The target is a ParB-like nuclease domain protein from Escherichia coli.

Target sequence: MKKQDFKVLKTKDLYPFPDNPFHVAEDETLSELAESIKEFGIVTPIITRPKEDGNGYEVIAGQRRVRASELAGINTVPALSCP

Starting antibody Fv, each chain numbered sequentially: VH: QVQLVQSGAEVKKPGASVKVSCKASGYTSTGLPLNWVRQAPGQGLEWMGLIFPRFGVTNYAQKLQGRVTMTTDTSTSTAYMELRSLRSDDTAVYYCARDDYKYGIGYWGQGTLVTVSS VL: DIQMTQSPSSLSASVGDRVTITCKASQNVDSDVGWYQQKPGKAPKRLIYSASSLDSGVPSRFSGSGSGTEFTLTISNLQPEDFATYYCQQDYGLEYTFGQGTKLEIK

Predicted starting complex, target first:
């Protein structure tokens, strides 16, 4: 069972997970997700962990939601932070 | 269009608490932040914090941490801001204000005057 | 938190004038700045988002510019209905902060 901390984060403080060398592709499905986010906001939280240096958070799950949020004009997201 | 309708003016004594309501009509999204902003008479705007109504997760201004609680009731599309241990310098108009997908705050309630006097 | 410092704190201008209000951030905020207009007894209204994007229904005589730490709101061809207080606001940080406001009086 994981202990999680539910918090508000800024997209600028979110970083790729270390073993993911490629960023999210900007395709038609990403644009559709961005339009959905404009209408509904973020309906599933981003899954993160704190960076070891204390400066931001690594995205464990929800990389496409983060990018789609930026495309939709949203810079504040709900997140779960795993230790 | 989203409209935010707030509860009426209140008069309180120091040490009491106040709970202001904000009802959304035409509410289309609970996945965007709802902010609370206050303005003391003749003063500027002060951000108090925000809540994501869908999740109940909050982020409070540091100087109000411990005195403010923001909640929502999704069944009635109503948000609440409670400020405890009131002081005379908490006298202000309190606004609820919702983020827009075009960055930042796009919609504002009409404001609620809270007067704290002995 | 990120401090937003507006100048001037007040100004007077005539109908038809061009006025500029500046806002300085205590640290880089990219382009995450909005401008709001507030008339007495009313809630604020957004004019500009993302430093330079005009909100829907806002007259084109309003414009915004800047990035990083310095931002401006310009009102060209000033109209009587532009009498109000103007606020900049950053949403770069976790705590949104407003400038202290600029009161614009029109003669």
């Amino acid at each position: 069972m994981k202990k999680q901390d539910f918090k508000v984060l800024k997209t600028k403080d979110l970083y790729p997970f270390p073993d993911n060398p490629f960023h999210v592709a900007e395709d038609e499905t990403l644009s559709e997700l961005a339009e959905s986010i404009k209408e509904f906001g973020i309906v599933t939280p981003i899954i993160t962990r704190p960076k070891e240096d204390g400066n931001g958070y690594e995205v464990i799950a929800g990389q496409r939601r983060v990018r789609a949020s930026e495309l939709a004009g949203i810079n504040t997201v709900p997140a779960l932070s795993c230790p | 269009q989203v409209q935010l309708v707030q509860s009426g003016a209140e008069v309180k004594k120091p040490g009491a608490s106040v709970k202001v309501s904000c009802k959304a009509s035409g509410y289309t999204s609970t996945g965007l932040p709802l902010n609370w902003v206050r303005q003391a008479p003749g003063q500027g705007l002060e951000w108090m914090g925000l809540i994501f109504p869908r999740f109940g997760v909050t982020n409070y201004a540091q100087k109000l941490q411990g005195r403010v609680t923001m909640t929502t009731d999704t069944s009635t599309s109503t948000a609440y801001m409670e400020l405890r241990s009131l002081r005379s310098d908490d006298t202000a108009v309190y606004y609820c204000a919702r983020d827009d997908y075009k960055y930042g705050i796009g919609y504002w309630g009409q404001g609620t005057l809270v007067t704290v006097s002995s | 938190d990120i401090q937003m410092t507006q100048s001037p704190s007040s100004l007077s201008a005539s109908v038809g004038d061009r006025v500029t209000i500046t806002c300085k951030a205590s640290q880089n905020v990219d382009s995450d700045v909005g401008w709001y207009q507030q008339k007495p007894g009313k809630a604020p209204k957004r004019l500009i988002y993302s430093a330079s994007s005009l909100d829907s229904g806002v007259p084109s005589r309003f414009s915004g510019s800047g990035s990083g730490t310095e931002f401006t709101l310009t009102i060209s061809n000033l109209q009587p209905e532009d009498f109000a207080t103007y606020y900049c606001q950053q949403d770069y940080g976790l705590e949104y902060t407003f400038g202290q406001g600029t009161k614009l009086e029109i003669k």

All structures and binding outcomes described here were computed, and none was measured.

The first mutant carried heavy Tyr103→Ile, and the predicted effect was strongly negative. In CDR-H3, the tyrosine had lain against target Gly73, Ile74 and Asn75, with hydrogen bonds to the backbone at Glu70 and Gly73. With isoleucine, the complex could not be modelled reliably. A short, branched aliphatic side chain probably could not replace the flat ring and its polar tip. The starting sequence remained the working design.

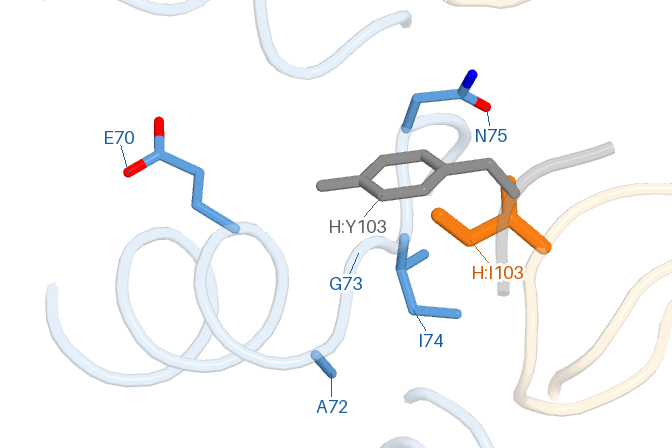
Heavy Tyr103→Ile beside target Glu70, Gly73, Ile74 and Asn75, with the old side chain gray, the new one orange and target residues blue. In every panel, a dashed line is a polar contact in that particular model; the description keeps to bonds found in a majority of the models.

Heavy Tyr101→His gave a better predicted binder. Both residues rested against target Lys38, so the contacts did not explain the gain. The smaller, more polar imidazole may simply have sat more comfortably beside the lysine. This mutant became the working design.

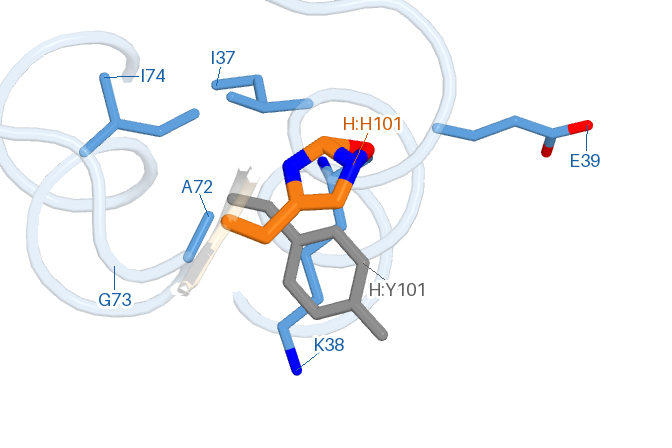
Heavy Tyr101→His near target Lys38, Glu39 and Ile74.

The combination heavy Val57→Ile + heavy His101→Lys + heavy Tyr103→His + light Leu94→Ile was inferior by the score. Heavy Lys101 added a salt bridge to target Glu39, and the light chain gained hydrogen bonds to target Lys10 and Asn75. However, heavy His103 kept only a hydrogen bond to target Gly73, giving up the tyrosine's packing. Heavy Ile57 traded target Val8 for Pro78, light Ile94 lost target Leu9, and CDR-H1 loosened its hold on target Gly41, Ile42 and Ile74. The losses apparently outweighed the new polar contacts, though no single swap could be blamed.

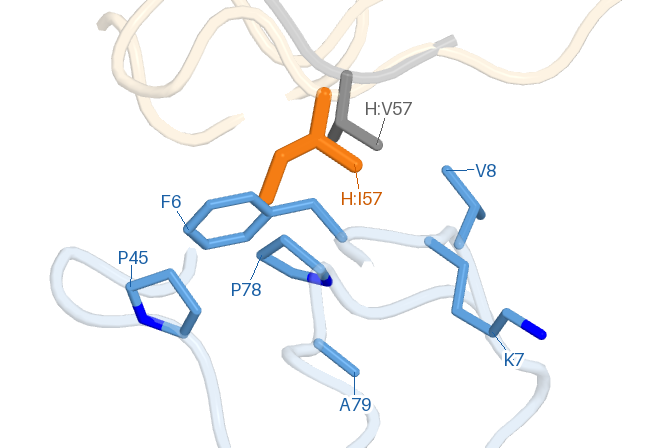
Heavy Val57→Ile among target Phe6, Lys7, Val8 and Pro78.

With heavy Gly31→Asn, the antibody was predicted to bind more weakly. The glycine had made backbone-to-backbone hydrogen bonds with target Phe40 and Ile42. Asparagine still bonded to both residues, but nearby heavy Ser29 lost its contacts with target Phe40 and Gly41. Glycine lets a loop approach closely and adopt unusual backbone angles, so adding a side chain probably displaced this part of CDR-H1.

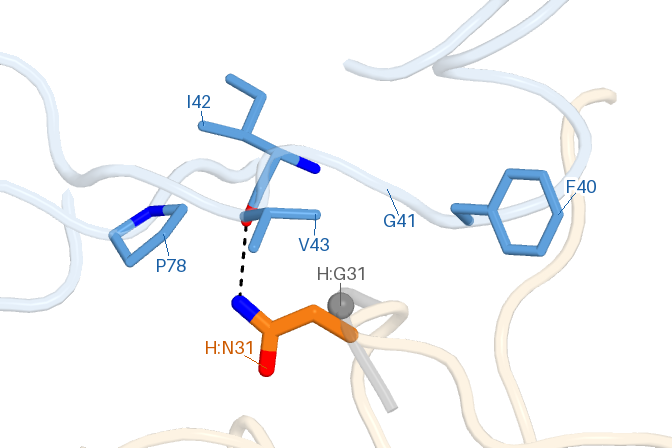
Heavy Gly31→Asn beside target Phe40, Gly41, Ile42 and Val43.

Heavy Arg54→Tyr was predicted to be severely damaging. This CDR-H2 arginine had packed against target Val43 and hydrogen-bonded to its backbone, and the mutant had no dependable binding mode. Arginine can lay its flexible stem along a hydrophobic residue while its tip donates a hydrogen bond to a carbonyl, a double role that a rigid ring seemed poorly shaped to fill.

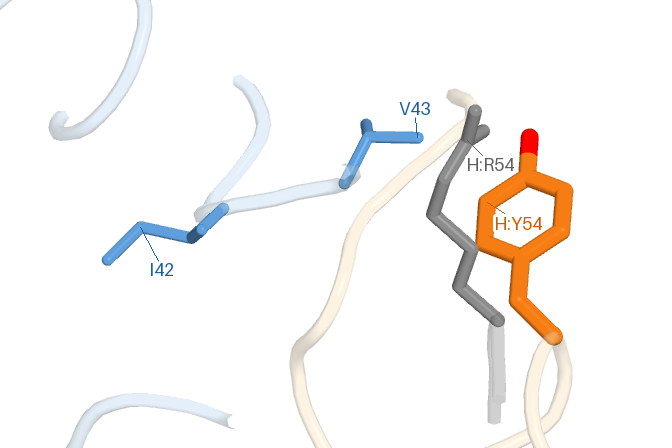
Heavy Arg54→Tyr next to target Ile42 and Val43.

Heavy Tyr27→Met + heavy Leu50→Ala + heavy Asn59→Ile + heavy Tyr103→Asp produced a far poorer predicted binder, whose placement on the target was uncertain. Heavy Tyr27 had packed and hydrogen-bonded at target Glu39, while heavy Leu50 and Asn59 had both touched target Val8. The mutant thus disturbed several patches at once. Losing heavy Tyr103, already costly when isoleucine replaced it, was one plausible cause.

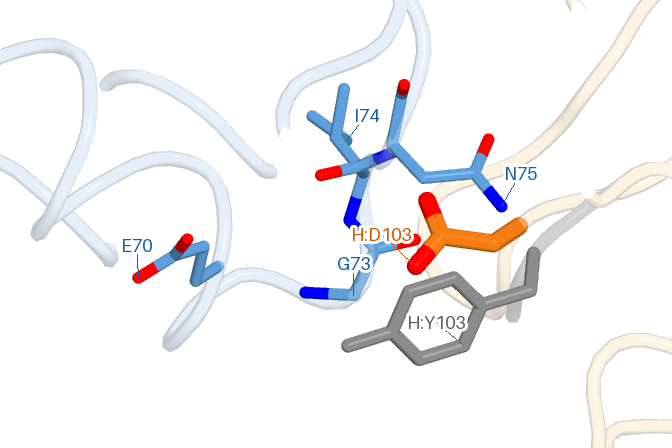
Heavy Tyr103→Asp, laid onto the earlier design's pose, with target Glu70, Gly73, Ile74 and Asn75.

For light Leu94→Phe, the predicted effect was sharply negative. The CDR-L3 leucine had fitted against target Val8, Leu9 and Lys10, whereas phenylalanine yielded no convincing complex. Since both side chains are hydrophobic, shape was the likelier problem: the broader ring may not have fitted against this strand.

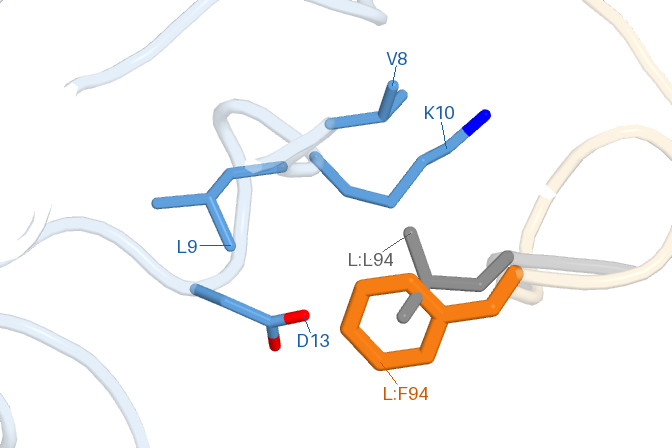
Light Leu94→Phe alongside target Val8, Leu9 and Lys10.

A mutant with heavy Pro33→Leu + heavy Phe52→Tyr + heavy Arg54→Tyr + heavy Tyr103→Pro was far inferior by the score, and its docking could not be trusted. Heavy Pro33 had touched target Thr76, and heavy Phe52 had covered target Val8, Thr76, Val77 and Pro78, a largely nonpolar surface with perhaps little use for a hydroxyl. Proline at heavy 103 also removed a backbone hydrogen-bond donor. Because heavy Arg54→Tyr had been very harmful alone, the result said little about the other swaps.

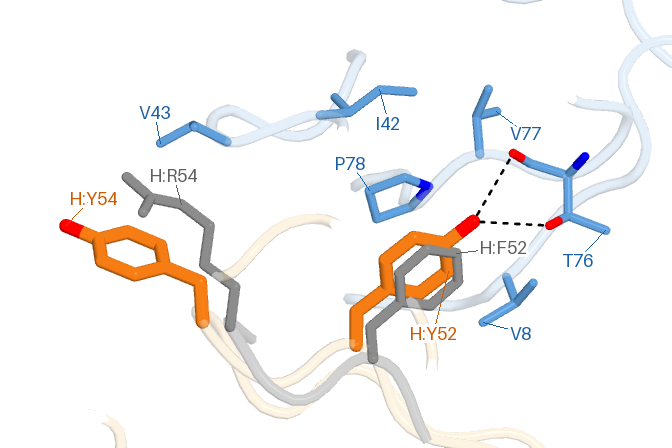
Heavy Phe52→Tyr + heavy Arg54→Tyr with target Val8, Val43, Thr76, Val77 and Pro78.

Heavy Thr30→Ser + heavy Ile105→Asp + light Val29→Ile + light Asp91→Asn was predicted to be advantageous. Of the new residues, only light Asn91 touched the target steadily. It kept the aspartate's hydrogen bonds to target Lys10 and Asn75 and added one from its own backbone to Asn75, which light Asp32 now also engaged. A neutral amide both donates and accepts hydrogen bonds, and may have suited this polar cluster better than a carboxylate.

Elsewhere, heavy Tyr27 and Leu32 settled against target Phe40, while the contacts of heavy Ser29, Leu32 and Pro33 with target Gly41, Ile74 and Thr76, respectively, were lost. The other swaps may have acted through loop shape, so the credit belonged to the set. All four were carried into the new working design.

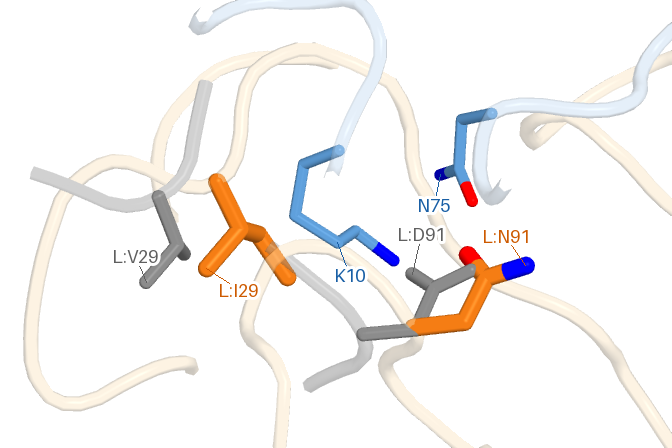
Light Asp91→Asn + light Val29→Ile, shown with target Lys10 and Asn75.

The mutant heavy Leu50→Met + heavy His101→Ser + light Ser50→Thr + light Leu94→Trp was predicted to bind much more weakly, and no credible arrangement emerged. It altered both leucines that touched target Val8, removed the ring resting on target Lys38, and changed a serine that only grazed target Gly73. Tryptophan at light 94 may have repeated the crowding suspected for phenylalanine, but its effect was not isolated.

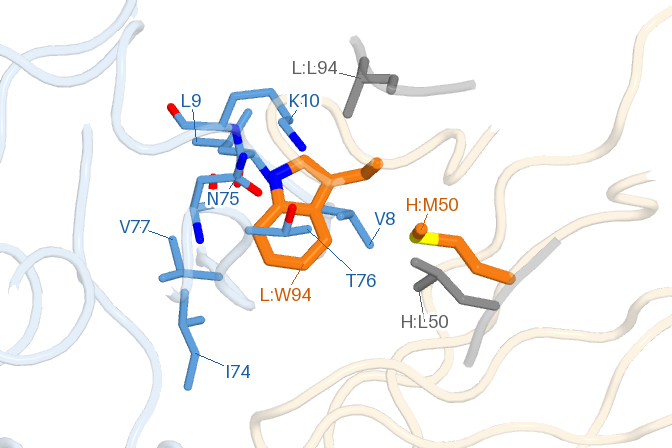
Light Leu94→Trp + heavy Leu50→Met, laid onto the earlier design's pose, near target Val8, Leu9, Lys10 and Thr76.

Heavy Gly31→Arg + heavy Asp100→Asn + heavy His101→Tyr + light Asp32→Glu made a poorer predicted binder. Several of the new side chains gained packing: heavy Arg31 on target Gly41 and Val43, heavy Tyr101 on target Ile74, and light Glu32 on target Asn75. Heavy Asn100 stayed peripheral. Meanwhile, heavy Arg54 lost its hold on target Val43, and heavy Phe55 lost target Ile42. The incoming arginine may have competed with CDR-H2 for the same surface, and the mutant also undid the earlier favorable swap at heavy 101.

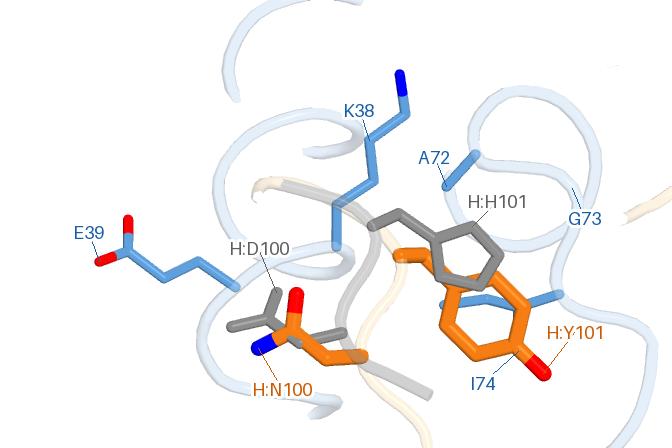
Heavy His101→Tyr + heavy Asp100→Asn near target Lys38, Glu39 and Ile74.

Heavy Leu32→Gly was predicted to be highly damaging. The leucine had packed against target Phe40 and Gly41, which glycine scarcely reached. Heavy Tyr27 and Ser29 also lost contact with that phenylalanine. The spread of the damage suggested that the leucine both supplied hydrophobic surface and braced CDR-H1 for its neighbors.

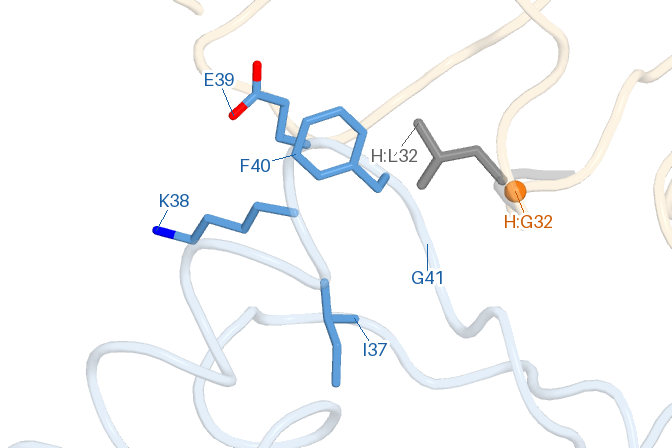
Heavy Leu32→Gly facing target Glu39, Phe40 and Gly41.

For heavy Gly31→Gln + light Asp32→Arg + light Tyr49→His + light Asn91→Ser, the predicted effect was heavily negative. The binding geometry was left unresolved. Light Asp32 and Asn91 had both hydrogen-bonded to target Asn75, so reversing the charge of one and shortening the other may have dismantled that cluster. Heavy Gly31 and the framework residue light Tyr49 had only brushed the target, although a side chain at heavy 31 had been unfavorable before.

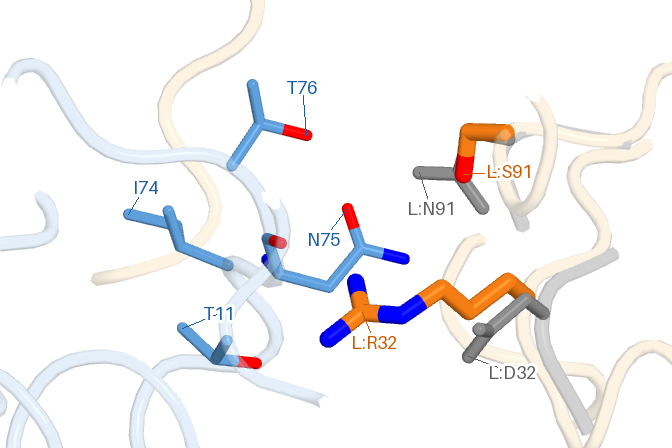
Light Asp32→Arg + light Asn91→Ser, laid onto the earlier design's pose, around target Ile74, Asn75 and Thr76.

Heavy Arg54→Trp + light Asp32→Gln + light Leu94→Glu + light Tyr96→His was inferior to the working design by the score. Light Gln32 kept the hydrogen bond to target Asn75 and packed against it, while light His96 bonded to target Lys10 in place of Thr76. Heavy Trp54 hardly met target Val43, heavy Phe55 lost target Thr44, and light Glu94 gave up the leucine's packing on target Val8 and Lys10. The lost packing offered a likely explanation, and again a ring had not reproduced the arginine's contacts.

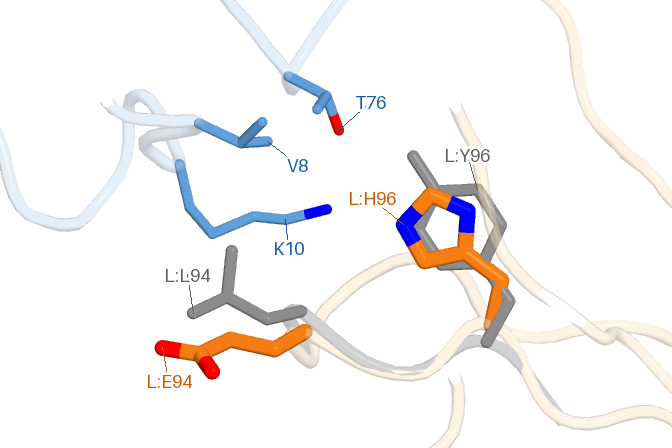
Light Tyr96→His + light Leu94→Glu with target Val8, Lys10 and Thr76.

Heavy Asp99→Glu was predicted to be tolerated, scoring about the same as the working design. Neither acid made lasting contact with the target. Heavy His101 gained packing on target Ile74 while heavy Ser29 let go of target Phe40, shifts that may have offset each other. The swap was not kept.

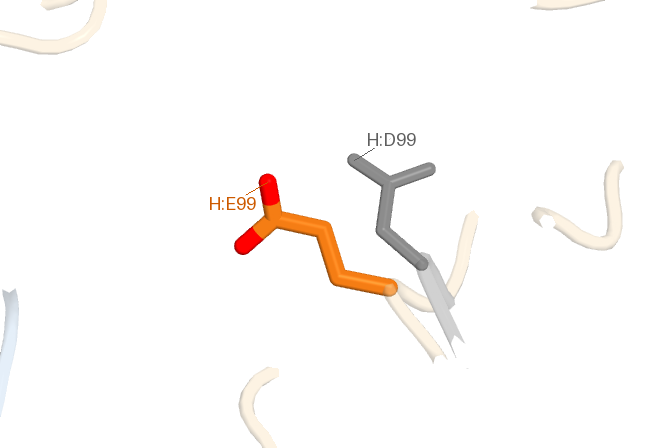
Heavy Asp99→Glu, with no target residue close enough to be drawn.

Heavy Tyr27→Arg left predicted binding essentially unchanged. The tyrosine's packing on target Glu39 and Phe40 gave way to a salt bridge with Glu39, and heavy Ser29 lost its hydrogen bond to target Phe40. The charge pair appeared only to repay what had been surrendered, so tyrosine stayed.

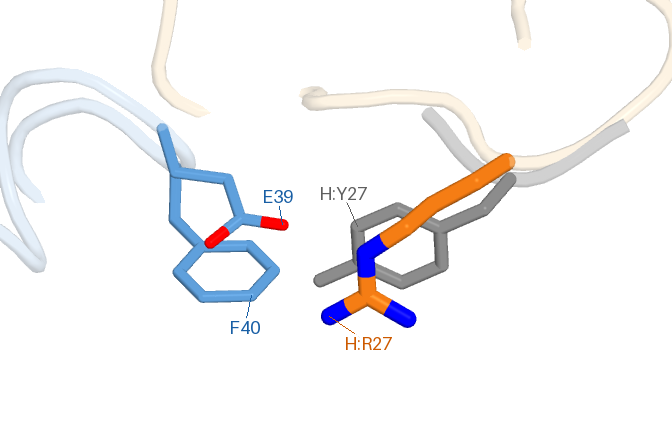
Heavy Tyr27→Arg beside target Glu39 and Phe40.

The best design overall was therefore the working design carrying heavy Thr30→Ser + heavy Tyr101→His + heavy Ile105→Asp + light Val29→Ile + light Asp91→Asn. It was a far better predicted binder than the starting antibody, although its modelled interface was only moderately certain.

Final sequence: VH: QVQLVQSGAEVKKPGASVKVSCKASGYTSSGLPLNWVRQAPGQGLEWMGLIFPRFGVTNYAQKLQGRVTMTTDTSTSTAYMELRSLRSDDTAVYYCARDDHKYGDGYWGQGTLVTVSS VL: DIQMTQSPSSLSASVGDRVTITCKASQNIDSDVGWYQQKPGKAPKRLIYSASSLDSGVPSRFSGSGSGTEFTLTISNLQPEDFATYYCQQNYGLEYTFGQGTKLEIK

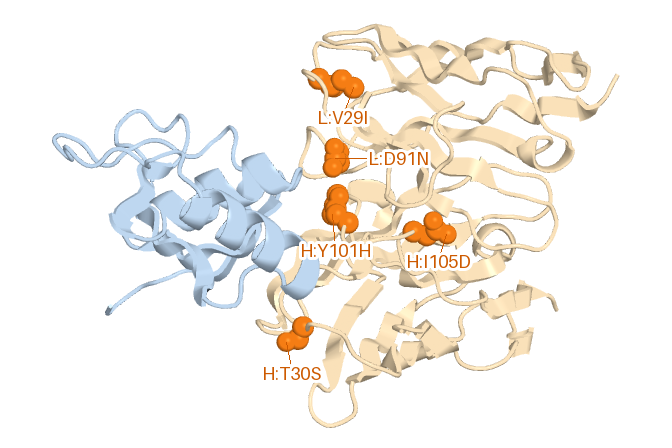
The whole final complex, with the target pale blue, the binder pale orange and the side chains that differ from the start as orange spheres.

Taken together, the predictions favored close-fitting nonpolar side chains on the target surface around Phe6, Val8, Ile42 to Pro45, and Thr76 to Pro78. Heavy Phe52 and Phe55 covered much of it, supported by heavy Leu50, Val57 and Asn59 and by light Leu94, although only the last was tested alone. At target Val43, they favored the reach and hydrogen bonding of heavy Arg54. At target Phe40 and Gly41, they favored the bulk of heavy Leu32, with glycine beside it at heavy 31.

Among the polar contacts, histidine was preferred to tyrosine at heavy 101 against target Lys38, while heavy Lys102 paired with target Glu39. Light Asp32, Asn91, Gly93 and Tyr96 supplied hydrogen bonds around target Lys10, Asn75 and Thr76. Every mutant that replaced heavy Tyr103 fared worse, though that residue was not among the final model's main contacts.

The predictions argued against aromatic rings at heavy 54 and light 94, adding a side chain at heavy 31, and removing the one at heavy 32. They also gave no reason to trade established packing for a new salt bridge or hydrogen bond, since such exchanges at best broke even.